The binder covers a mixed surface on an archaeal protein, the transcription regulator TrmB N-terminal domain-containing protein from Thermoprotei. The site spans helices, strands and nearby loops, with hydrophobic side chains set among many lysines and arginines.

Target sequence: MKVYEVLNRCPWTIVFLIRLKDLGGEASALEVAKETGVKSSIVKRAMWWLRKYGFVEEVPNVEPKRFKLKTEAYRFIEKLVMNMWVKGNTIVILWGKTYYAFIIRESKVIVKTVGKEVVDEARKLSVNVGNVKVRDISDGLGVPMNLASVILRVLKTMS

Starting minibinder: SATAEKLKEENKDVIAKAKSASEVYDILFDQYDFNDESLEPKDAVELLKFFKEKFKKKMAKNKDEDKKKNKKELKEIENLIKKYEKKAKQ

Predicted complex (target, then binder):
């Protein structure tokens, strides 16, 4: 089971790992697609990566194909969900010193990352402003507006 | 495209009321989060080019604005346009 490889190469697959657990640890790609709102073709691609890195196995001799969490994956998922926030189509996970923002679309899962220290500084800033805007974060942290938008999305998801 | 024209029309009044180029820039990021890719790349390019044009118009009319700030803001819009032009070709 290669946690580092998933986080670095295909962090977007983590959403499907978590949702597979939510479905009882075994499901078809169609069931996971219904749970996530993501196309089954994208789910199948996620399962390919998750199997490659040792989190998931295929259930033998079953049609349609079903995917099952390996025992070792449950501990990783438990750690992920301990620092997880969900709002709308966004999932935020704090892992180590990095916030991962997963933006769920029908055709993809978009992943954005922001350092914990940056989000912490933005949180302190937002307490003083009240109704924080993207400009407030951008000016206060000296970051581009598009990065400030990610930070604001993280803060709103956590609130 | 029809989607891009609708988005431009939705923003015309608020942009017209903007007092500075920086306010046009703020409107862009208040109205849209380009990180979620909710807009088709071609529509995003058209929308961003529309905002760029309005930004430059306000910059020309308000000569008292911080020119360094406006140059940085314009460059950020141009970088987004380049990013979405690349995506539109994929």
């Amino acid at each position: 089971m290669k946690v580092y490889e998933v986080l670095n190469r295909c962090p977007w697959t983590i959403v499907f790992l978590i949702r597979l657990k939510d479905l009882g640890g075994e499901a078809s790609a169609l069931e996971v697609a219904k749970e996530t709102g993501v196309k089954s073709s994208i789910v199948k691609r996620a399962m390919w990566w998750l199997r490659k890195y040792g989190f998931v196995e295929e259930v033998p001799n079953v049609e349609p194909k079903r995917f099952k969490l390996k025992t070792e994956a449950y501990r990783f998922i438990e750690k992920l969900v301990m620092n997880m926030w969900v709002k709308g189509n966004t999932i935020v996970i704090l892992w180590g010193k990095t916030y991962y923002a997963f933006i769920i679309r029908e055709s993809k899962v978009i992943v954005k990352t922001v350092g914990k220290e940056v989000v912490d500084e933005a949180r302190k800033l937002s307490v003083n402003v009240g109704n924080v805007k993207v400009r407030d974060i951008s000016d206060g942290l000296g970051v581009p507006m598009n990065l400030a938008s990610v930070i604001l999305r993280v803060l709103k998801t956590m609130s | 495209s029809a989607t891009a024209e609708k988005l431009k029309e939705e923003n015309k009044d608020v942009i017209a009321k903007a007092k500075s180029a920086s306010e046009v820039y703020d409107i862009l990021f208040d109205q849209y989060d380009f990180n979620d890719e909710s807009l088709e790349p071609k529509d995003a390019v058209e929308l961003l080019k529309f905002f760029k044009e309005k930004f430059k118009k306000k910059m020309a009319k308000n000569k008292d604005e911080d020119k360094k700030k406006n140059k940085k803001e314009l460059k950020e819009i141009e970088n987004l346009i380049k990013k979405y032009e690349k995506k539109a070709k994929q």

The 90-residue binder meets this surface with helix 2, the loop after it, and helix 4. Every swap is in the binder, and every residue numbered above 100 is the target's. All structures and binding effects here are computed predictions, and none has been measured.

## Round 1: K69L

K69, on binder helix 4, sits near the like charge of target R135. With leucine there, the modelled interaction gets much weaker, and the binder has no reliable placement. Removing a repulsion might have been expected to help, so the starting contacts do not explain this.

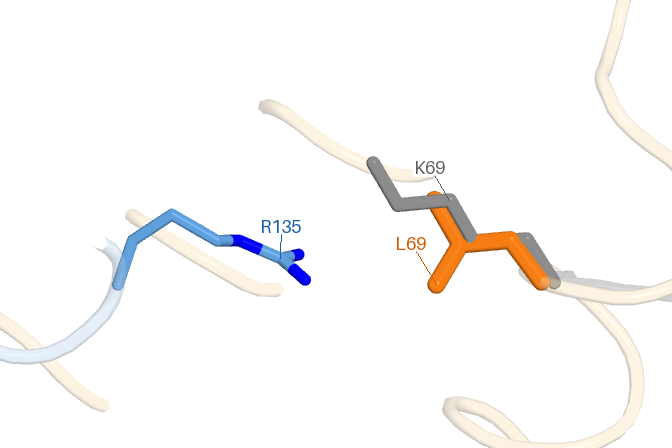
K69L is laid onto the earlier pose beside R135, with the old side chain gray, the new one orange and the target residue blue. In every panel, a dashed line is a polar contact in that particular model; the text counts only contacts that most of the models share.

## Round 2: D33S

In the binder's loop, D33 forms a salt bridge with target R153. Serine makes the modelled interaction much weaker. No convincing pose emerges, probably because a short, neutral side chain cannot replace the charge pair.

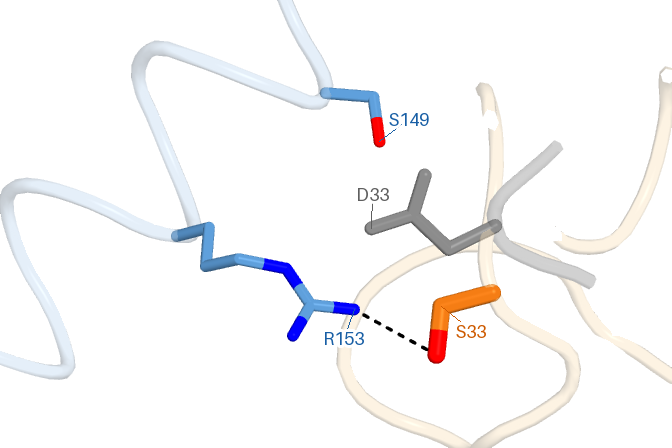
D33S is shown with target S149 and R153.

## Round 3: D33R

The same aspartate, the partner of target R153, now becomes arginine. The modelled interaction weakens sharply, and the binder's position is uncertain. Facing an arginine with another positive charge likely turns attraction into repulsion.

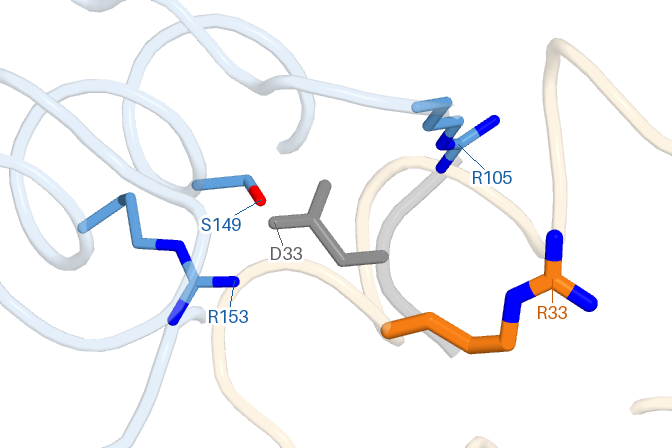
D33R appears with target R105, S149 and R153.

## Round 4: F29Y+L80E

F29 on helix 2 rests against target M145 and N146, while L80 on helix 4 only grazes N146. Together the swaps leave the modelled interaction far weaker, with no trustworthy pose. Both add polarity that may be costly to bury, but their effects cannot be separated.

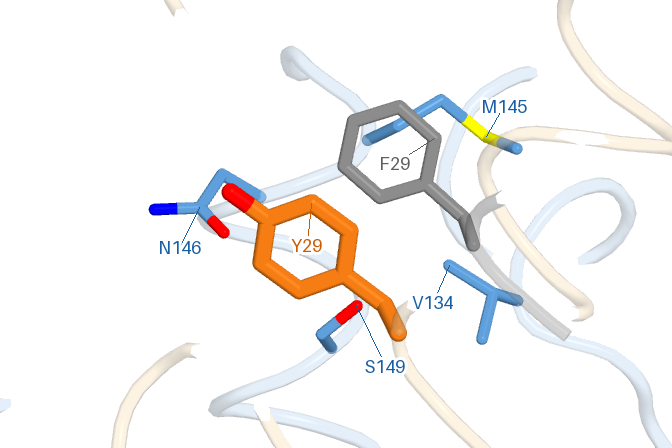
F29Y is overlaid on the earlier pose among target V134, M145, N146 and S149.

## Round 5: E76Y

E76 on helix 4 just brushes target P144. With tyrosine, the modelled interaction gets weaker. The binder adopts a different pose in which Y76 has no lasting target contact, perhaps because the ring fits the original arrangement poorly.

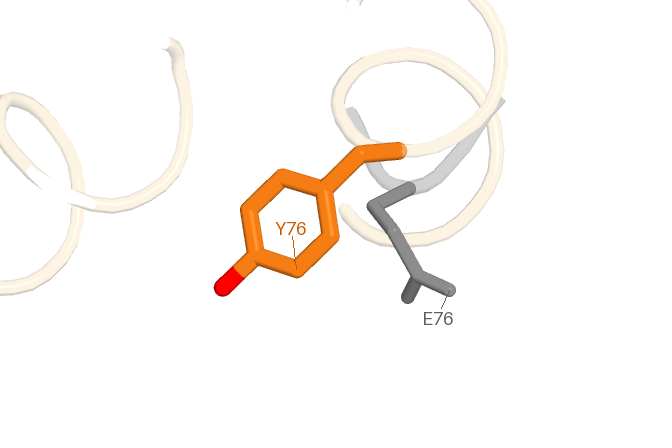
E76Y is shown with the old binder laid onto the new pose.

## Round 6: E73Y

E73 on helix 4 makes a salt bridge with target R135. Tyrosine strengthens the modelled interaction, and this variant replaces the starting design as the current lead. Y73 lies against R135 and D139 and hydrogen-bonds to D139, a combination that seems worth more than the charge pair.

Elsewhere, binder S22 gains contact with R135, and K72 pairs with D139. Binder Y25 loses its packing with M145, F29 its packing with N146, and N35 its hydrogen bond to the N146 side chain.

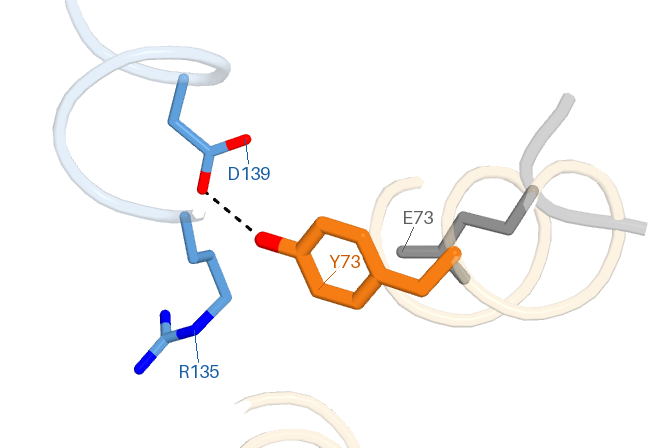
E73Y is shown beside target R135 and D139.

## Round 7: D36V

Loop residue D36 touches target I103, pairs with R153 and hydrogen-bonds through its backbone to R105. The modelled interaction becomes much weaker with valine, and no dependable pose remains. Valine could in principle keep the packing and the backbone bond, so the lost charge or an altered loop shape is the likelier cause.

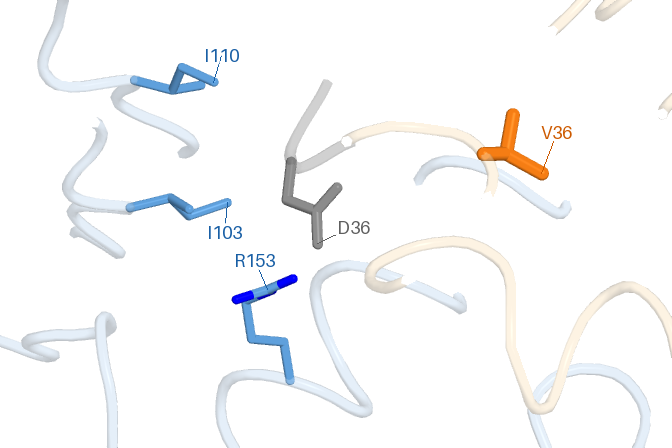
D36V is laid onto the earlier pose with target I103, I110 and R153.

## Round 8: S22A+E76D

S22 on helix 2 lies against target R135, and E76 now skims M145. The pair gives a stronger modelled interaction, and both swaps join the current lead. A22 keeps the R135 contact and D76 settles against M145, although binder N35 loses its hydrogen bond to the N146 backbone. Alanine may steady the helix, or the shorter acid may fit more closely; neither swap can be credited alone.

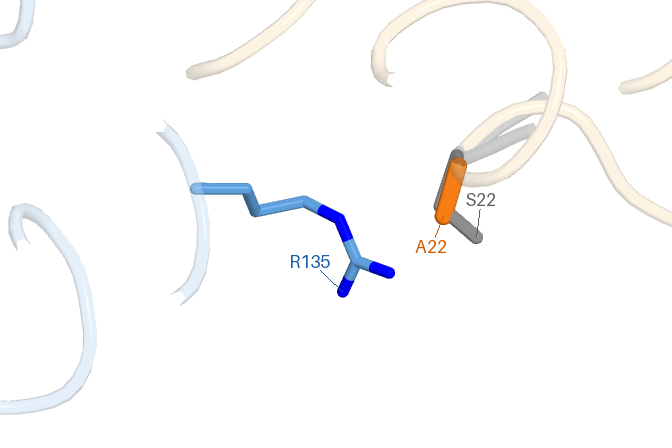
S22A is shown next to target R135.

## Round 9: Q31N

Q31 on helix 2 has no consistent contact with the target. Shortening it to asparagine leaves the modelled interaction essentially unchanged, and the swap is not kept. N31 also stays off the interface, and a new salt bridge from binder D30 to target K133 brings no evident benefit.

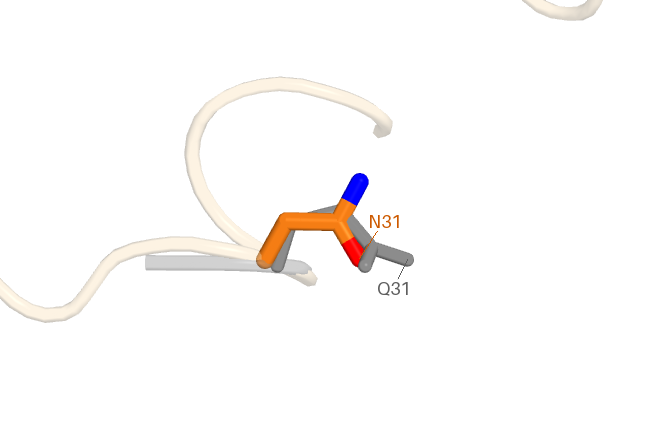
Q31N is shown with no target residue close enough to draw.

## Round 10: D33Q

Glutamine replaces the loop aspartate that pairs with target R153. The modelled interaction gets weaker. Q33 still hydrogen-bonds to R153, while binder N35 gains bonds to R153 and the S149 backbone but leaves K112. Taken with the serine and arginine results, this suggests that the negative charge itself matters.

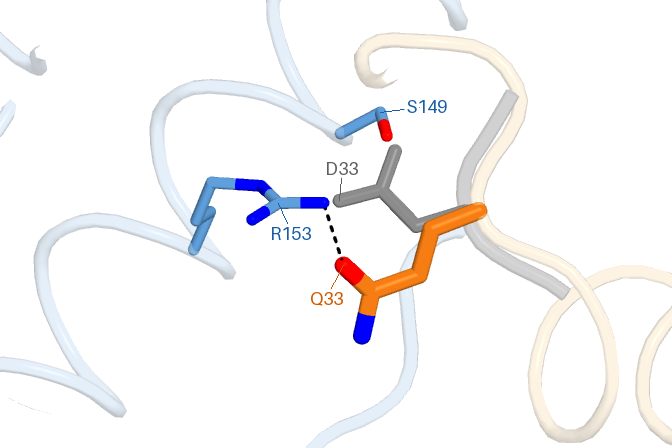
D33Q appears with target S149 and R153.

## Round 11: Y73D

Y73 lies against target R135 and D139 and hydrogen-bonds to the latter. Aspartate greatly weakens the modelled interaction, and the binder cannot be placed with confidence. It gives up the ring's packing, and may be too short to pair with R135 as glutamate does while also repelling D139.

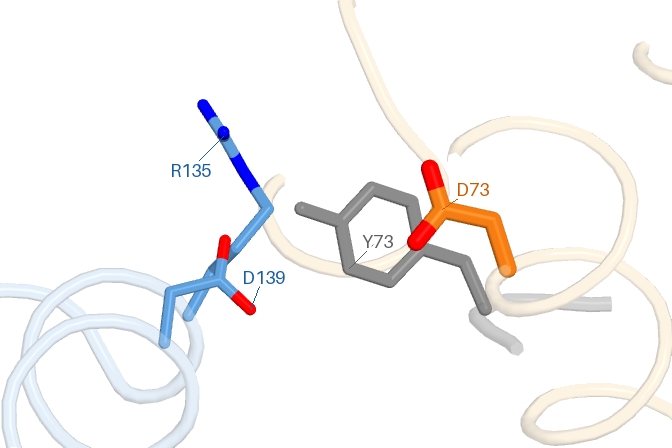
Y73D is overlaid on the earlier pose near target R135 and D139.

## Round 12: S38W+D76W

S38 in the loop grazes target R105, and D76 rests on M145. With two tryptophans, the modelled interaction is far weaker. W38 still hardly reaches R105, while W76 contacts P144 and M145. Binder D30 gains contact with K133, but F29 loses V134 and E37 loses its backbone bond to R105. The added bulk may disturb neighbouring contacts, though either swap could be responsible.

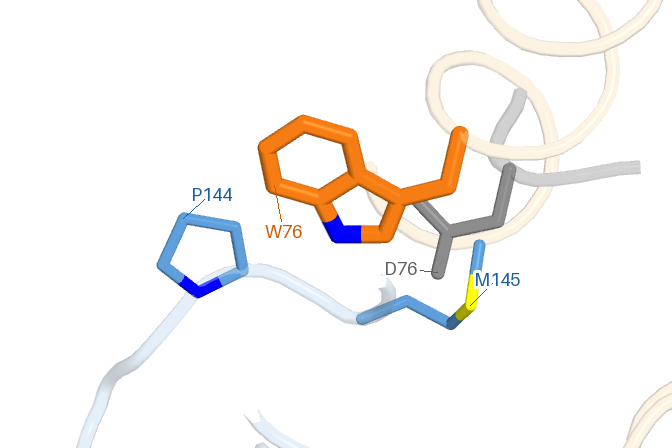
D76W is shown with target P144 and M145.

## Round 13: Y25I

Y25 on helix 2 leans on target R135. The modelled interaction gets stronger with isoleucine, which enters the current lead. I25 reaches both R135 and M145. Binder N35 regains contact with V150 and its hydrogen bonds to the N146 side chain and backbone, while L80 leaves M145. The smaller aliphatic side chain may let the helix and loop seat better.

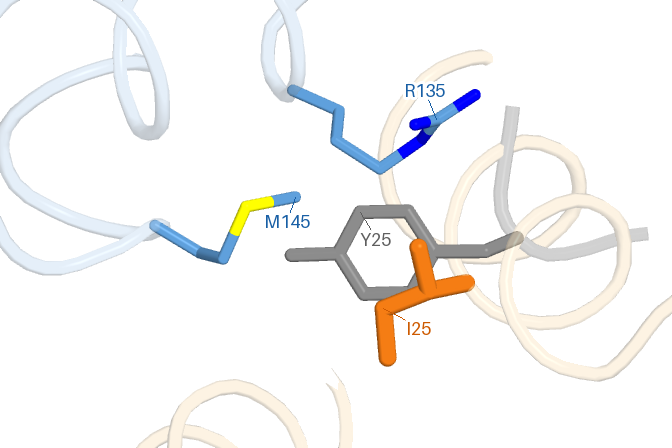
Y25I is shown with target R135 and M145.

## Round 14: F29I

F29 sits on the hydrophobic target pair V134 and M145. Isoleucine here makes the modelled interaction much weaker. I29 touches the same pair and binder D33 gains a hydrogen bond to S149, but A22 loses R135 and D26 loses its salt bridge to K133. Branching close to the backbone may shift how helix 2 lies.

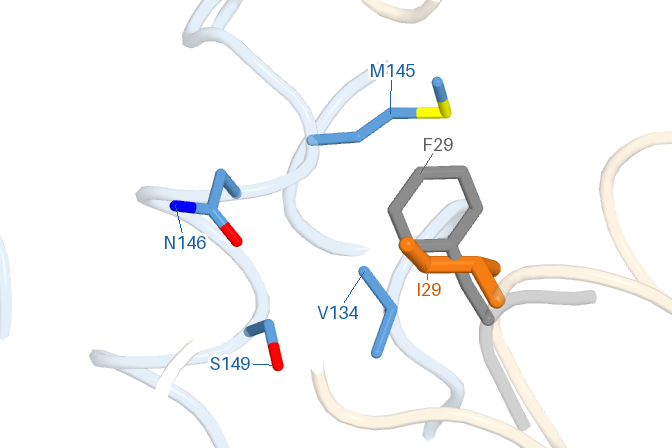
F29I appears among target V134, M145, N146 and S149.

## Round 15: F29M

Methionine takes the place of the same phenylalanine against target V134 and M145. The modelled interaction holds about level, so F29 stays. M29 keeps both contacts, and binder D33 again bonds to S149, this time with no losses elsewhere. A long, flexible chain apparently mimics the ring better than isoleucine does.

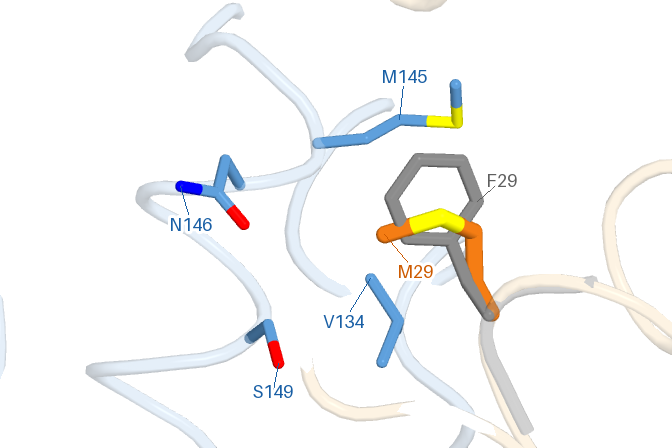
F29M is shown with target V134, M145, N146 and S149.

## Round 16: A22M

A22 touches target R135. Methionine makes little difference to the modelled interaction, and the current lead keeps alanine. M22 contacts the same arginine and nothing new, suggesting spare room with little to gain by filling it.

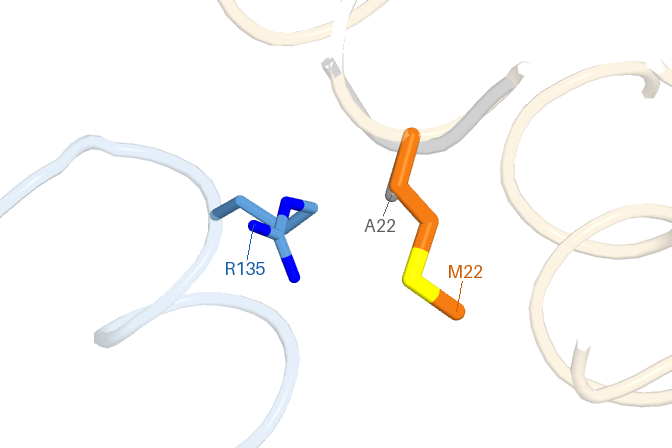
A22M is shown beside target R135.

## Round 17: N35Y

Loop residue N35 lies against target K112 and V150 and hydrogen-bonds to the side chain and backbone of N146. With tyrosine, the modelled interaction weakens. Y35 spreads over I103, K112, S149, V150 and R153 and bonds to R153, but the N146 bonds are gone. Broader contact seems a poor trade for a well-placed amide.

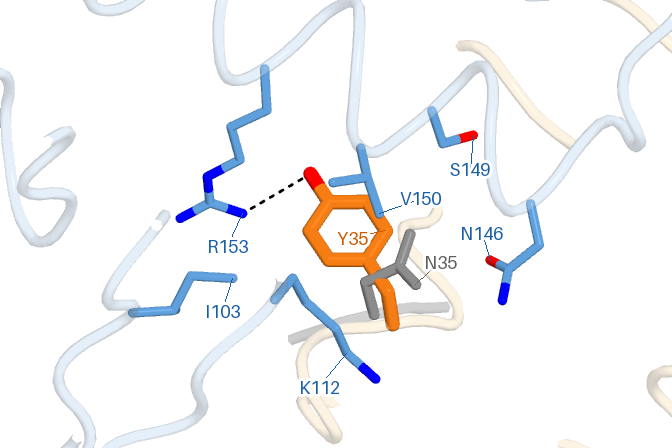
N35Y appears among target I103, K112, N146, S149, V150 and R153.

## Round 18: I25F

I25 rests against target R135 and M145. Phenylalanine gives a weaker modelled interaction. F25 keeps both partners, binder L80 regains M145, and D33 and N35 bond to S149. However, N35 loses V150 and its N146 bonds. The lead before round 13, with tyrosine here, also lacks these, so a ring at 25 may displace the loop.

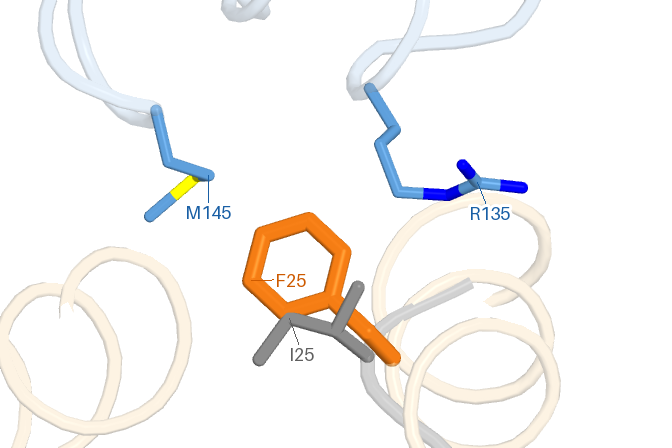
I25F is shown with target R135 and M145.

## The final design and what the target favors

The best design is the lead from round 13, carrying S22A+Y25I+E73Y+E76D. Its modelled interaction is much stronger than the starting design's, and its interface is predicted with confidence.

Final sequence: SATAEKLKEENKDVIAKAKSAAEVIDILFDQYDFNDESLEPKDAVELLKFFKEKFKKKMAKNKDEDKKKNKKYLKDIENLIKKYEKKAKQ

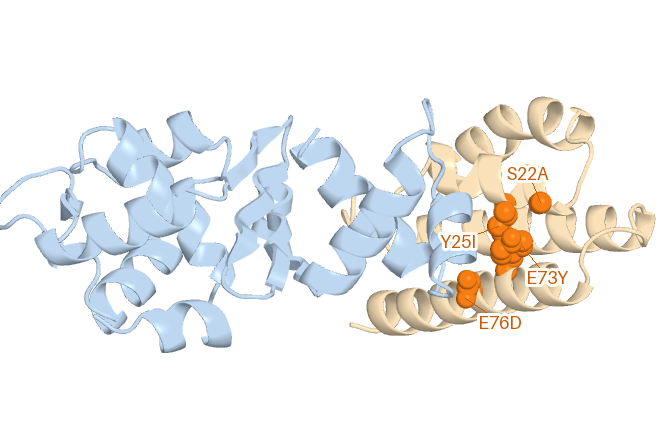
The final complex shows the target in pale blue, the binder in pale orange, and side chains that differ from the start as orange spheres.

In the binder's loop, the predictions favor acids at 33 and 36 facing target R153, and asparagine at 35 bonding to N146. The untested D26 and E37 add salt bridges, D26 to K133 and R135, and E37 to K108.

On helix 2, they favor hydrophobic side chains of particular shapes: isoleucine at 25 against target R135 and M145, and phenylalanine or methionine at 29 against V134 and M145. Alanine suffices at 22.

On helix 4, they favor tyrosine at 73 spanning target R135, D139 and M145, and lysine at 69, which pairs with D139 in the final model. Aspartate at 76 fits against P144 and M145, though its contribution is not isolated.

The predictions argue against removing the charge at 33 or 36, against leucine at 69, isoleucine at 29 or aspartate at 73, and against aromatic rings at 25, 35 or 76.